Researcher: The target is a PEGA domain-containing protein from Nitrospinaceae.

Target sequence: MQYIQVKYPERRQVLMDDVEVGFTRDREGKECVLEIPEGSHTIRLGGLHDFLPLAQDVDLSQTSRDNPQRLEFIPATDRIPAP

Starting nanobody, numbered sequentially: QVQLVESGGGSVQAGGSLRLSCAASGNIRSINVVGWFRQAPGKEREGVAALALFNGRTYYADSVKGRFTVSLDNAKNTVYLQMNSLKPEDTALYYCAARTFFSREGLDDPSEYQYWGQGTQVTVSA

A model of the two together, with the target as the first chain:
């Protein structure tokens, strides 16, 4: 079992290989640490496609809840529809 | 697979300028960050600058801020490092590296980068 922390200024759904795995933030606005399988995965956010980059790849091994793989999405200046 | 090839190194006197190039080929759409690193003899590899490809945002080590500029030529799939006001302490083997993910953390951490060039030597004499 591996761990990621997906940073985004709003609470957004996190998708791993198009499967819901949790959220960027809890309902109190605190950043979440998510459990996902080991190996290569594509990470993106759900909902409106108003973030960049549109997707990111990670290859997970040797992570822990205290030392997750960290990655970040940022709001786009112009909103971009999903492909 | 991504291949990175650096060029543009050479010798210059202090106060001079050089521009390094990092030409990328292969599956370049999978890359979110290009970083520049350098390694002087007997020292550890250190982060110099980074460029987030999706928005053009740049990041610099404090030691090079105001002197070095990173830029991208999308048409040539090439990232440049413009180095101005060079100092003898800038002497090093310079590497470009690529990372598949974006985080503001670890931009200067070589272990976070998946693809590396072979390096180009920069020598700055007093």
């Amino acid at each position: 079992m591996q761990y990621i922390q997906v940073k985004y200024p709003e609470r957004r759904q996190v998708l791993m290989d198009d499967v819901e795995v949790g959220f960027t933030r809890d309902r109190e606005g605190k950043e979440c640490v998510l459990e996902i399988p080991e190996g290569s995965h594509t990470i993106r956010l759900g909902g409106l496609h108003d973030f960049l980059p549109l997707a990111q790849d990670v290859d997970l091994s040797q992570t822990s809840r205290d030392n997750p793989q960290r990655l970040e999405f940022i709001p786009a200046t112009d909103r971009i529809p999903a492909p | 697979q991504v291949q990175l090839v650096e060029s543009g190194g050479g010798s210059v006197q202090a106060g001079g300028s050089l521009r390094l190039s990092c030409a990328a080929s292969g599956n370049i759409r999978s890359i979110n960050v290009v970083g520049w690193f350098r390694q002087a003899p007997g020292k550890e590899r250190e982060g110099v600058a980074a460029l987030a490809l999706f928005n053009g945002r740049t990041y610099y080590a404090d030691s090079v801020k105001g002197r070095f500029t990173v830029s991208l030529d999308n048409a040539k799939n090439t990232v440049y490092l413009q180095m101005n006001s060079l100092k003898p302490e800038d002497t090093a083997l310079y590497y470009c590296a690529a990372r598949t993910f974006f985080s503001r953390e670890g931009l200067d951490d070589p272990s976070e980068y998946q693809y590396w060039g072979q390096g180009t030597q920069v020598t700055v004499s007093a």

Modeller: Every structure and every effect on binding discussed here is computed rather than measured.

Researcher: What happens with F101Y and E105R, both in the binder's CDR3?

Modeller: F101 rests against target Q69, and E105 forms salt bridges with target K7 and R70. The variant is a poorer predicted binder and has no reliable placement on the target. Arginine facing two positive residues could be repelled, though the tyrosine may also contribute.

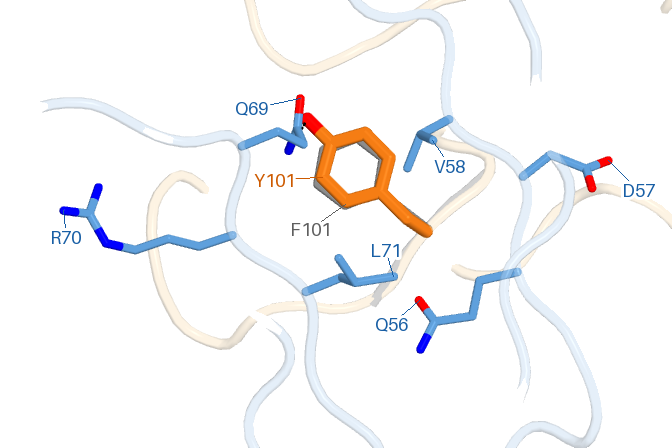
F101Y near target Q56, V58, Q69 and L71, with the old side chain gray, the new one orange and target residues blue. The close-ups each come from a single predicted structure, whose polar contacts are dashed; only those that persist from model to model count as bonds in the text.

Researcher: And F101M with R104Y?

Modeller: Besides F101's contact with target Q69, this affects R104, which meets target E72 through packing, a salt bridge and a backbone hydrogen bond. The pair is inferior to the starting design by the score, and its binding position is uncertain. Losing the charge pair is a plausible cause, but neither change is isolated.

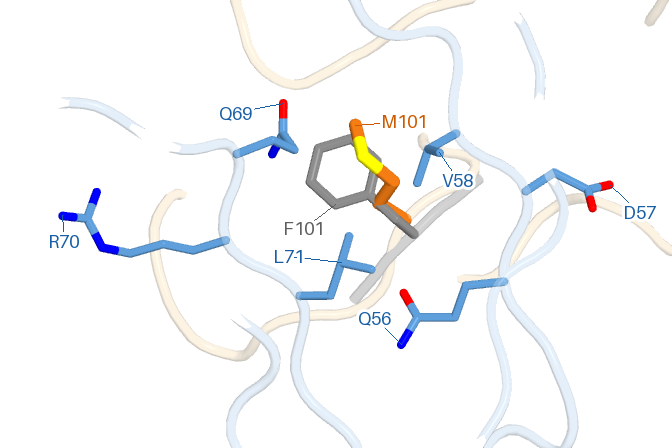
F101M beside target Q56, V58, Q69 and L71.

Researcher: How about N32E in CDR1 with S103N in CDR3?

Modeller: N32 lies against target P53, while S103 only grazes target R70, L71 and E72. Together the changes are predicted to be deleterious. No trustworthy pose emerges, so I can only suggest that a charged glutamate suits the nonpolar proline ring poorly.

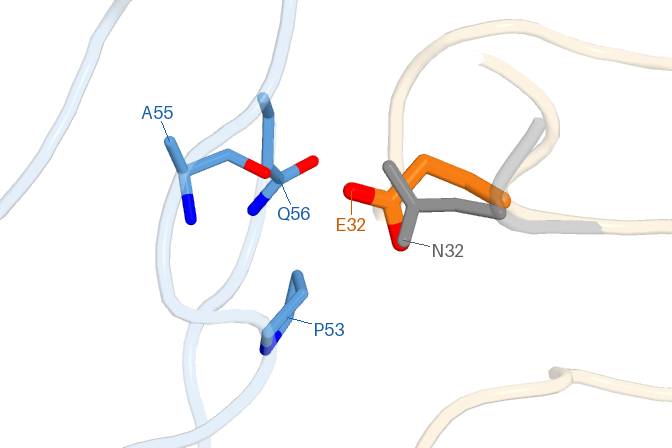
N32E near target P53, A55 and Q56, with the variant laid onto the earlier design's pose.

Researcher: What if N32T accompanies F54M in CDR2?

Modeller: N32 contacts target P53, and F54 sits on a hydrophobic patch formed by target L52, P53 and I74. This variant is a poorer predicted binder, again without a dependable pose. Flexible methionine may cover that patch less well than a flat ring, although threonine could share the blame.

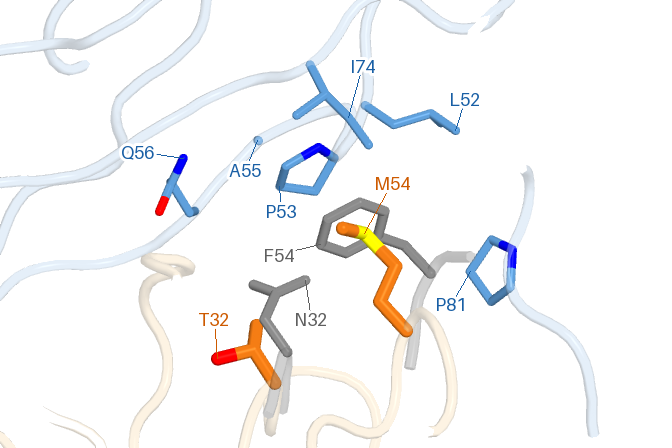
F54M and N32T with target L52, P53, A55, Q56, I74 and P81.

Researcher: What do N32V and the CDR3 change Q114K do?

Modeller: N32 leans on target P53, and Q114 has no consistent partner. By the score, the variant is far superior, so it becomes the template for further changes. K114 forms a salt bridge with target D59, and binder T100 gains a backbone-to-backbone hydrogen bond with target D57. V32 only brushes the proline. The new charge pair is an attractive explanation, but I cannot separate it from the valine's effect.

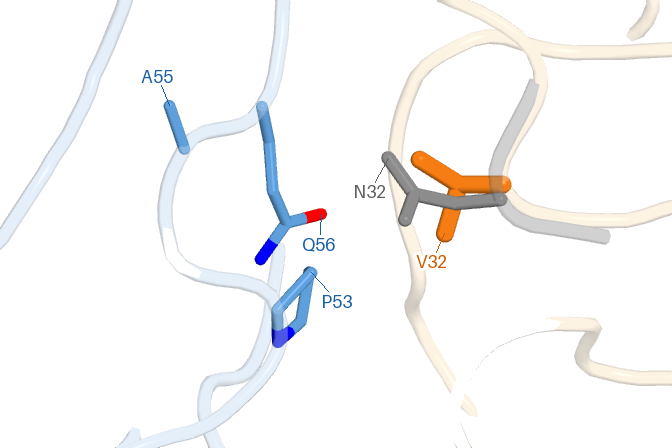
N32V next to target P53, A55 and Q56.

Researcher: Does G56N in CDR2 matter?

Modeller: Binder G56 makes no lasting contact with the target. The change is predicted to be neutral and is not kept. Asparagine finds no partner either, which probably explains the indifference.

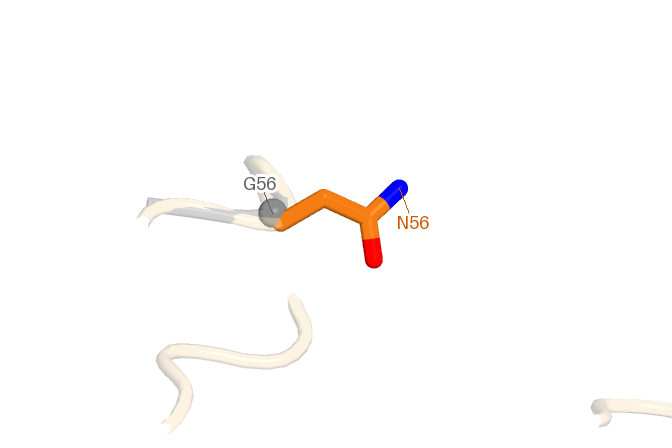
G56N, with no target residue close enough to be drawn.

Researcher: And S30A in CDR1?

Modeller: S30 sits just within reach of target D57. The variant scores about level with the template, which stays. Alanine makes the same marginal contact, suggesting that the serine hydroxyl contributes little.

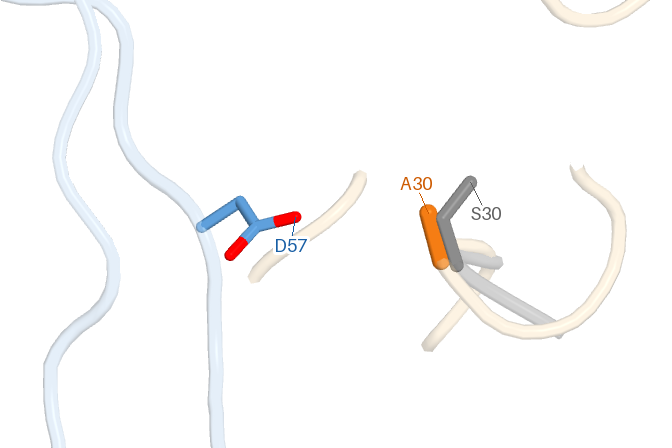
S30A beside target D57.

Researcher: What about S30K together with F102H in CDR3?

Modeller: S30 skims target D57. F102 packs against target E72 and I74, while its backbone hydrogen-bonds to target Q56 and E72. The combination is inferior by the score.

K30 still only skims the aspartate. H102 keeps the backbone bonds and adds a hydrogen bond to target E72, but loses I74. Binder R104 loses its salt bridge and backbone bond to target E72, and binder E105 gives up target R70 and lies near the like-charged E72. These losses cluster around the histidine, making it the likelier cause, though that is an inference.

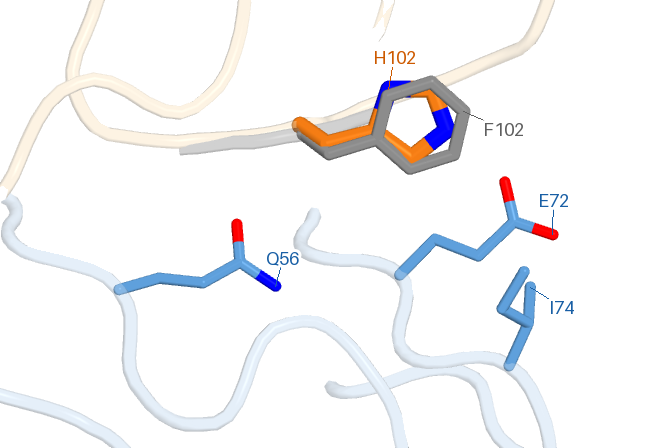
F102H with target Q56, E72 and I74.

Researcher: What does F102V do by itself?

Modeller: It removes the ring lying on target E72 and I74, and is predicted to be strongly deleterious. Valine retains the backbone bonds but neither packing contact, and the pose shifts. Binder L51 now meets target A82 and P83, and binder F54 makes a backbone bond with target I80. Meanwhile, binder K114 loses its bridge to target D59, and binder R104 its backbone bond to target E72. Valine seems too small to hold the loop in place.

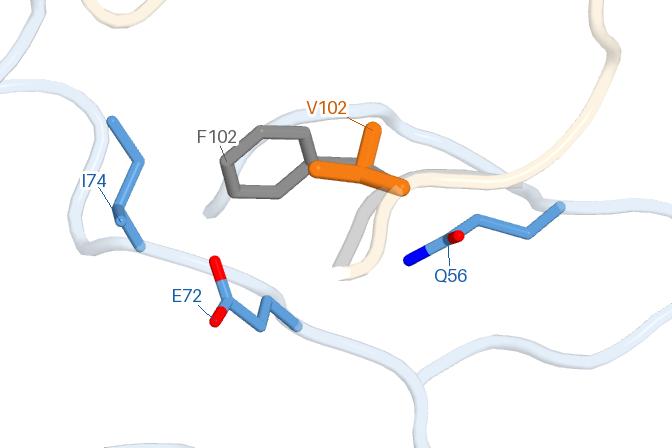
F102V with target Q56, E72 and I74.

Researcher: And F102I?

Modeller: The same ring leaves target E72 and I74, and the result is a far poorer predicted binder. Isoleucine keeps the backbone bonds and packs on target P53 and E72, but misses I74. The pose again shifts, making contacts with target I80 and A82, while binder R104, E105 and K114 all lose their salt bridges. Hydrophobicity alone appears insufficient. Every replacement at 102 loses target I74, so phenylalanine's reach and shape probably matter.

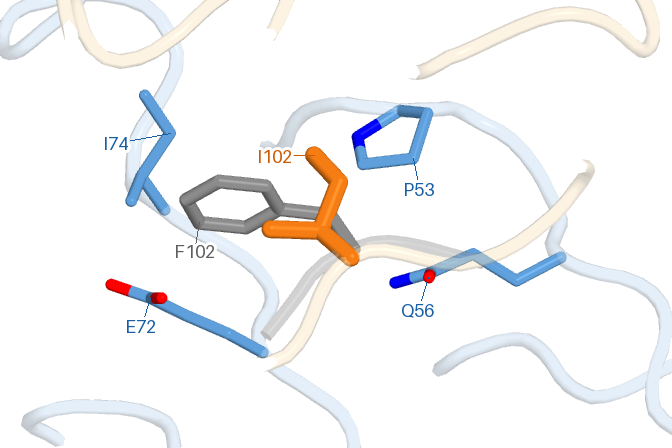
F102I among target P53, Q56, E72 and I74.

Researcher: How does S30R fare?

Modeller: The serine has only its faint contact with target D57. This change is predicted to be beneficial and joins the template. Arginine packs against that aspartate and forms a salt bridge with it. Its long side chain and broad guanidinium group probably reach the carboxylate well. Lysine made no such bridge, although it came with F102H.

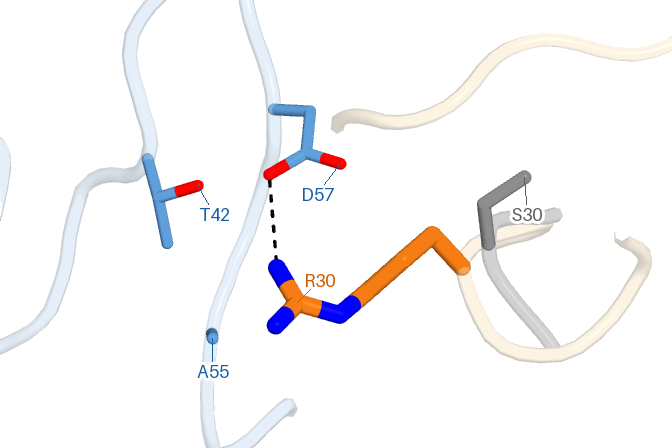
S30R near target T42, A55 and D57.

Researcher: What about R104Y alone?

Modeller: In this template, R104 forms a salt bridge with target E72. The variant is inferior by the score. Tyrosine packs against the glutamate but cannot complement its charge, so packing seems an inadequate substitute here.

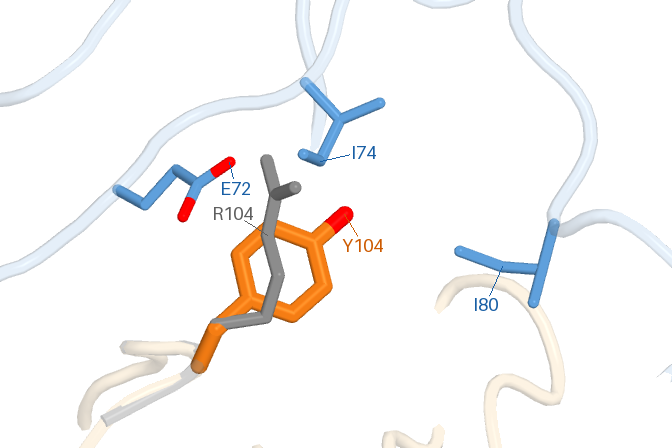
R104Y with target E72, I74 and I80.

Researcher: And R30Y with V32L?

Modeller: R30 packs and pairs with target D57, and V32 now rests on target P53. The variant is a poorer predicted binder. Y30 hardly reaches the aspartate, while L32 keeps the proline contact and adds target Q56. The missing salt bridge is the simplest explanation, though leucine's extra bulk may also play a part.

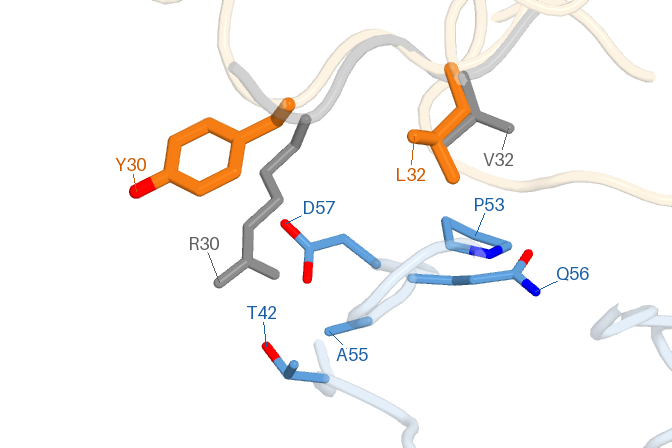
R30Y and V32L near target T42, P53, A55, Q56 and D57.

Researcher: What comes of A52L in CDR2 with F101N?

Modeller: Binder A52 has no regular target contact, whereas F101 now packs against target Q56, V58, Q69 and L71. The pair is superior by the score, and both changes enter the template.

N101 keeps those contacts except Q69 and adds a hydrogen bond to the backbone of target D57. Binder E112 gains a hydrogen bond to target Q69, and binder S103 settles against target R70. The smaller amide may bond to the strand while making room for its neighbours. The new leucine stays off the target, but it could support the binder's loops, so the credit remains shared.

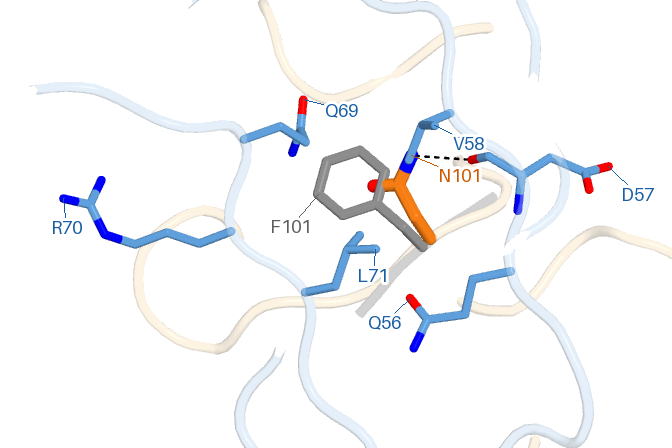
F101N beside target Q56, D57, V58, Q69, R70 and L71.

Researcher: What about N55L in CDR2?

Modeller: N55 lightly touches target I74 and I80. The variant is about as good a predicted binder as the template and is not adopted. Leucine packs against target R79, but binder F54 loses target I74, so gain and loss may cancel.

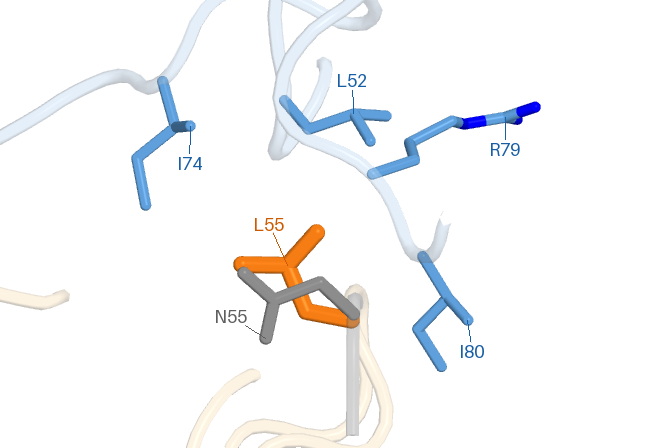
N55L near target L52, I74, R79 and I80.

Researcher: And G56T?

Modeller: Binder G56 still has no stable partner. The score is essentially unchanged, and glycine stays. Threonine just brushes target I80 and P81, apparently too lightly to matter.

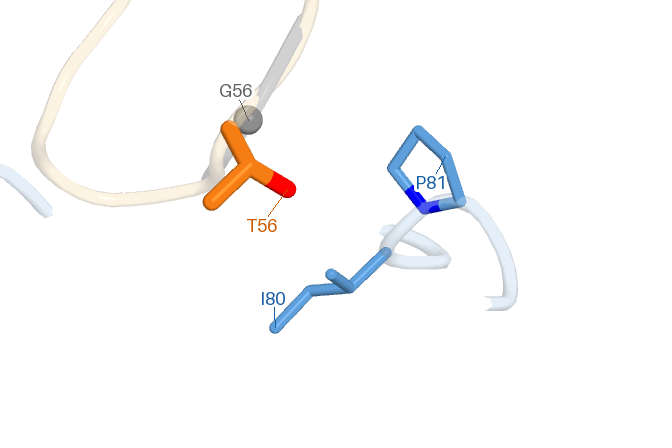
G56T with target I80 and P81.

Researcher: What happens with F54Y?

Modeller: F54 covers target L52, P53 and I74. Adding the hydroxyl is predicted to be strongly deleterious. Tyrosine touches the same residues, and binder R57 even gains packing on target I80, so the contacts do not explain the drop. Burying a polar group without a partner is one possibility.

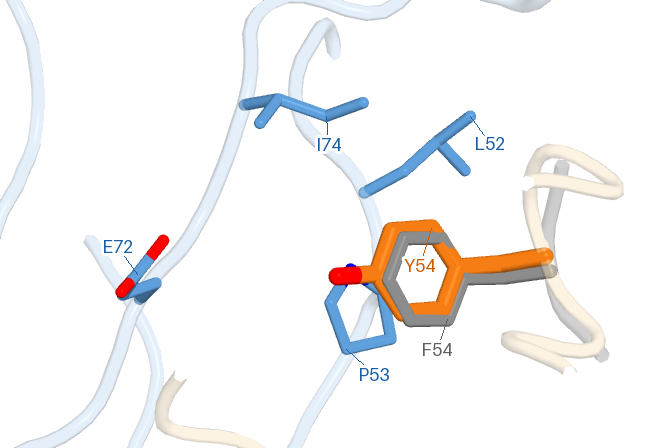
F54Y among target L52, P53, E72 and I74.

Researcher: And F54Q?

Modeller: This also replaces the ring on target L52, P53 and I74. By the score, it is far inferior. Glutamine keeps the first two contacts and hydrogen-bonds to the backbone of target L54, but loses I74, while binder N101 loses target V58. Together with the tyrosine result, this suggests that the patch prefers a wholly nonpolar side chain.

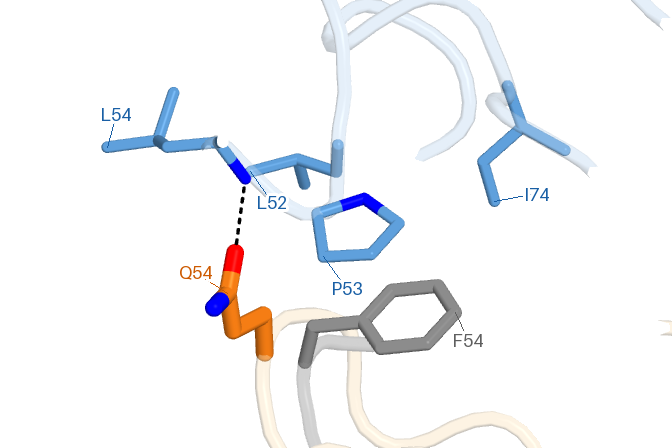
F54Q with target L52, P53, L54 and I74.

Researcher: Which design comes out best overall?

Modeller: The one carrying S30R, N32V, A52L, F101N and Q114K. It is a far better predicted binder than the starting design, with a confidently modelled interface.

Its sequence is: QVQLVESGGGSVQAGGSLRLSCAASGNIRRIVVVGWFRQAPGKEREGVAALLLFNGRTYYADSVKGRFTVSLDNAKNTVYLQMNSLKPEDTALYYCAARTNFSREGLDDPSEYKYWGQGTQVTVSA

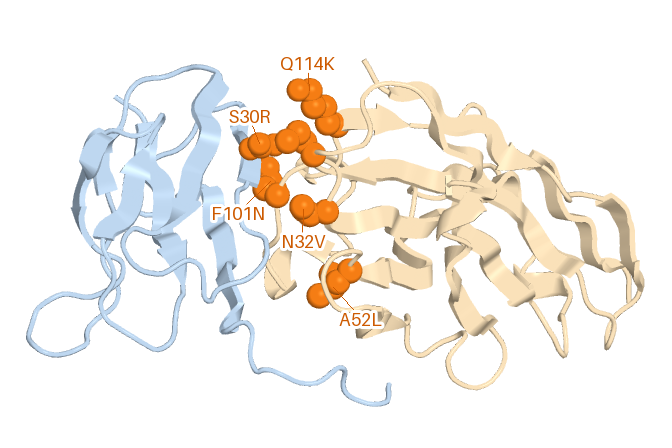
The whole final complex, with the target pale blue, the binder pale orange and side chains that differ from the start as orange spheres.

Researcher: What does this target want from a binder?

Modeller: The predictions favor a CDR3 that lies along the target's strands, with binder residues 100 to 102 hydrogen-bonding to target Q56, D57 and E72. They favor phenylalanine at binder 102, against target E72 and I74, and at binder 54, over target L52, P53 and I74. Valine at binder 32 and asparagine at 101 fit well, though each arrived with another change.

Around this core, they favor complementary charges: binder R30 with target D57, binder K114 with target D59, and binder E105 with target R70. Arginine is also preferred to tyrosine at binder 104, beside target E72, although the final model shows only its backbone bond.

They argue against polar replacements at binder 54, smaller aliphatic residues at 102, and giving up those charges. Binder positions 55 and 56 tolerate the changes tried but offer no predicted gain.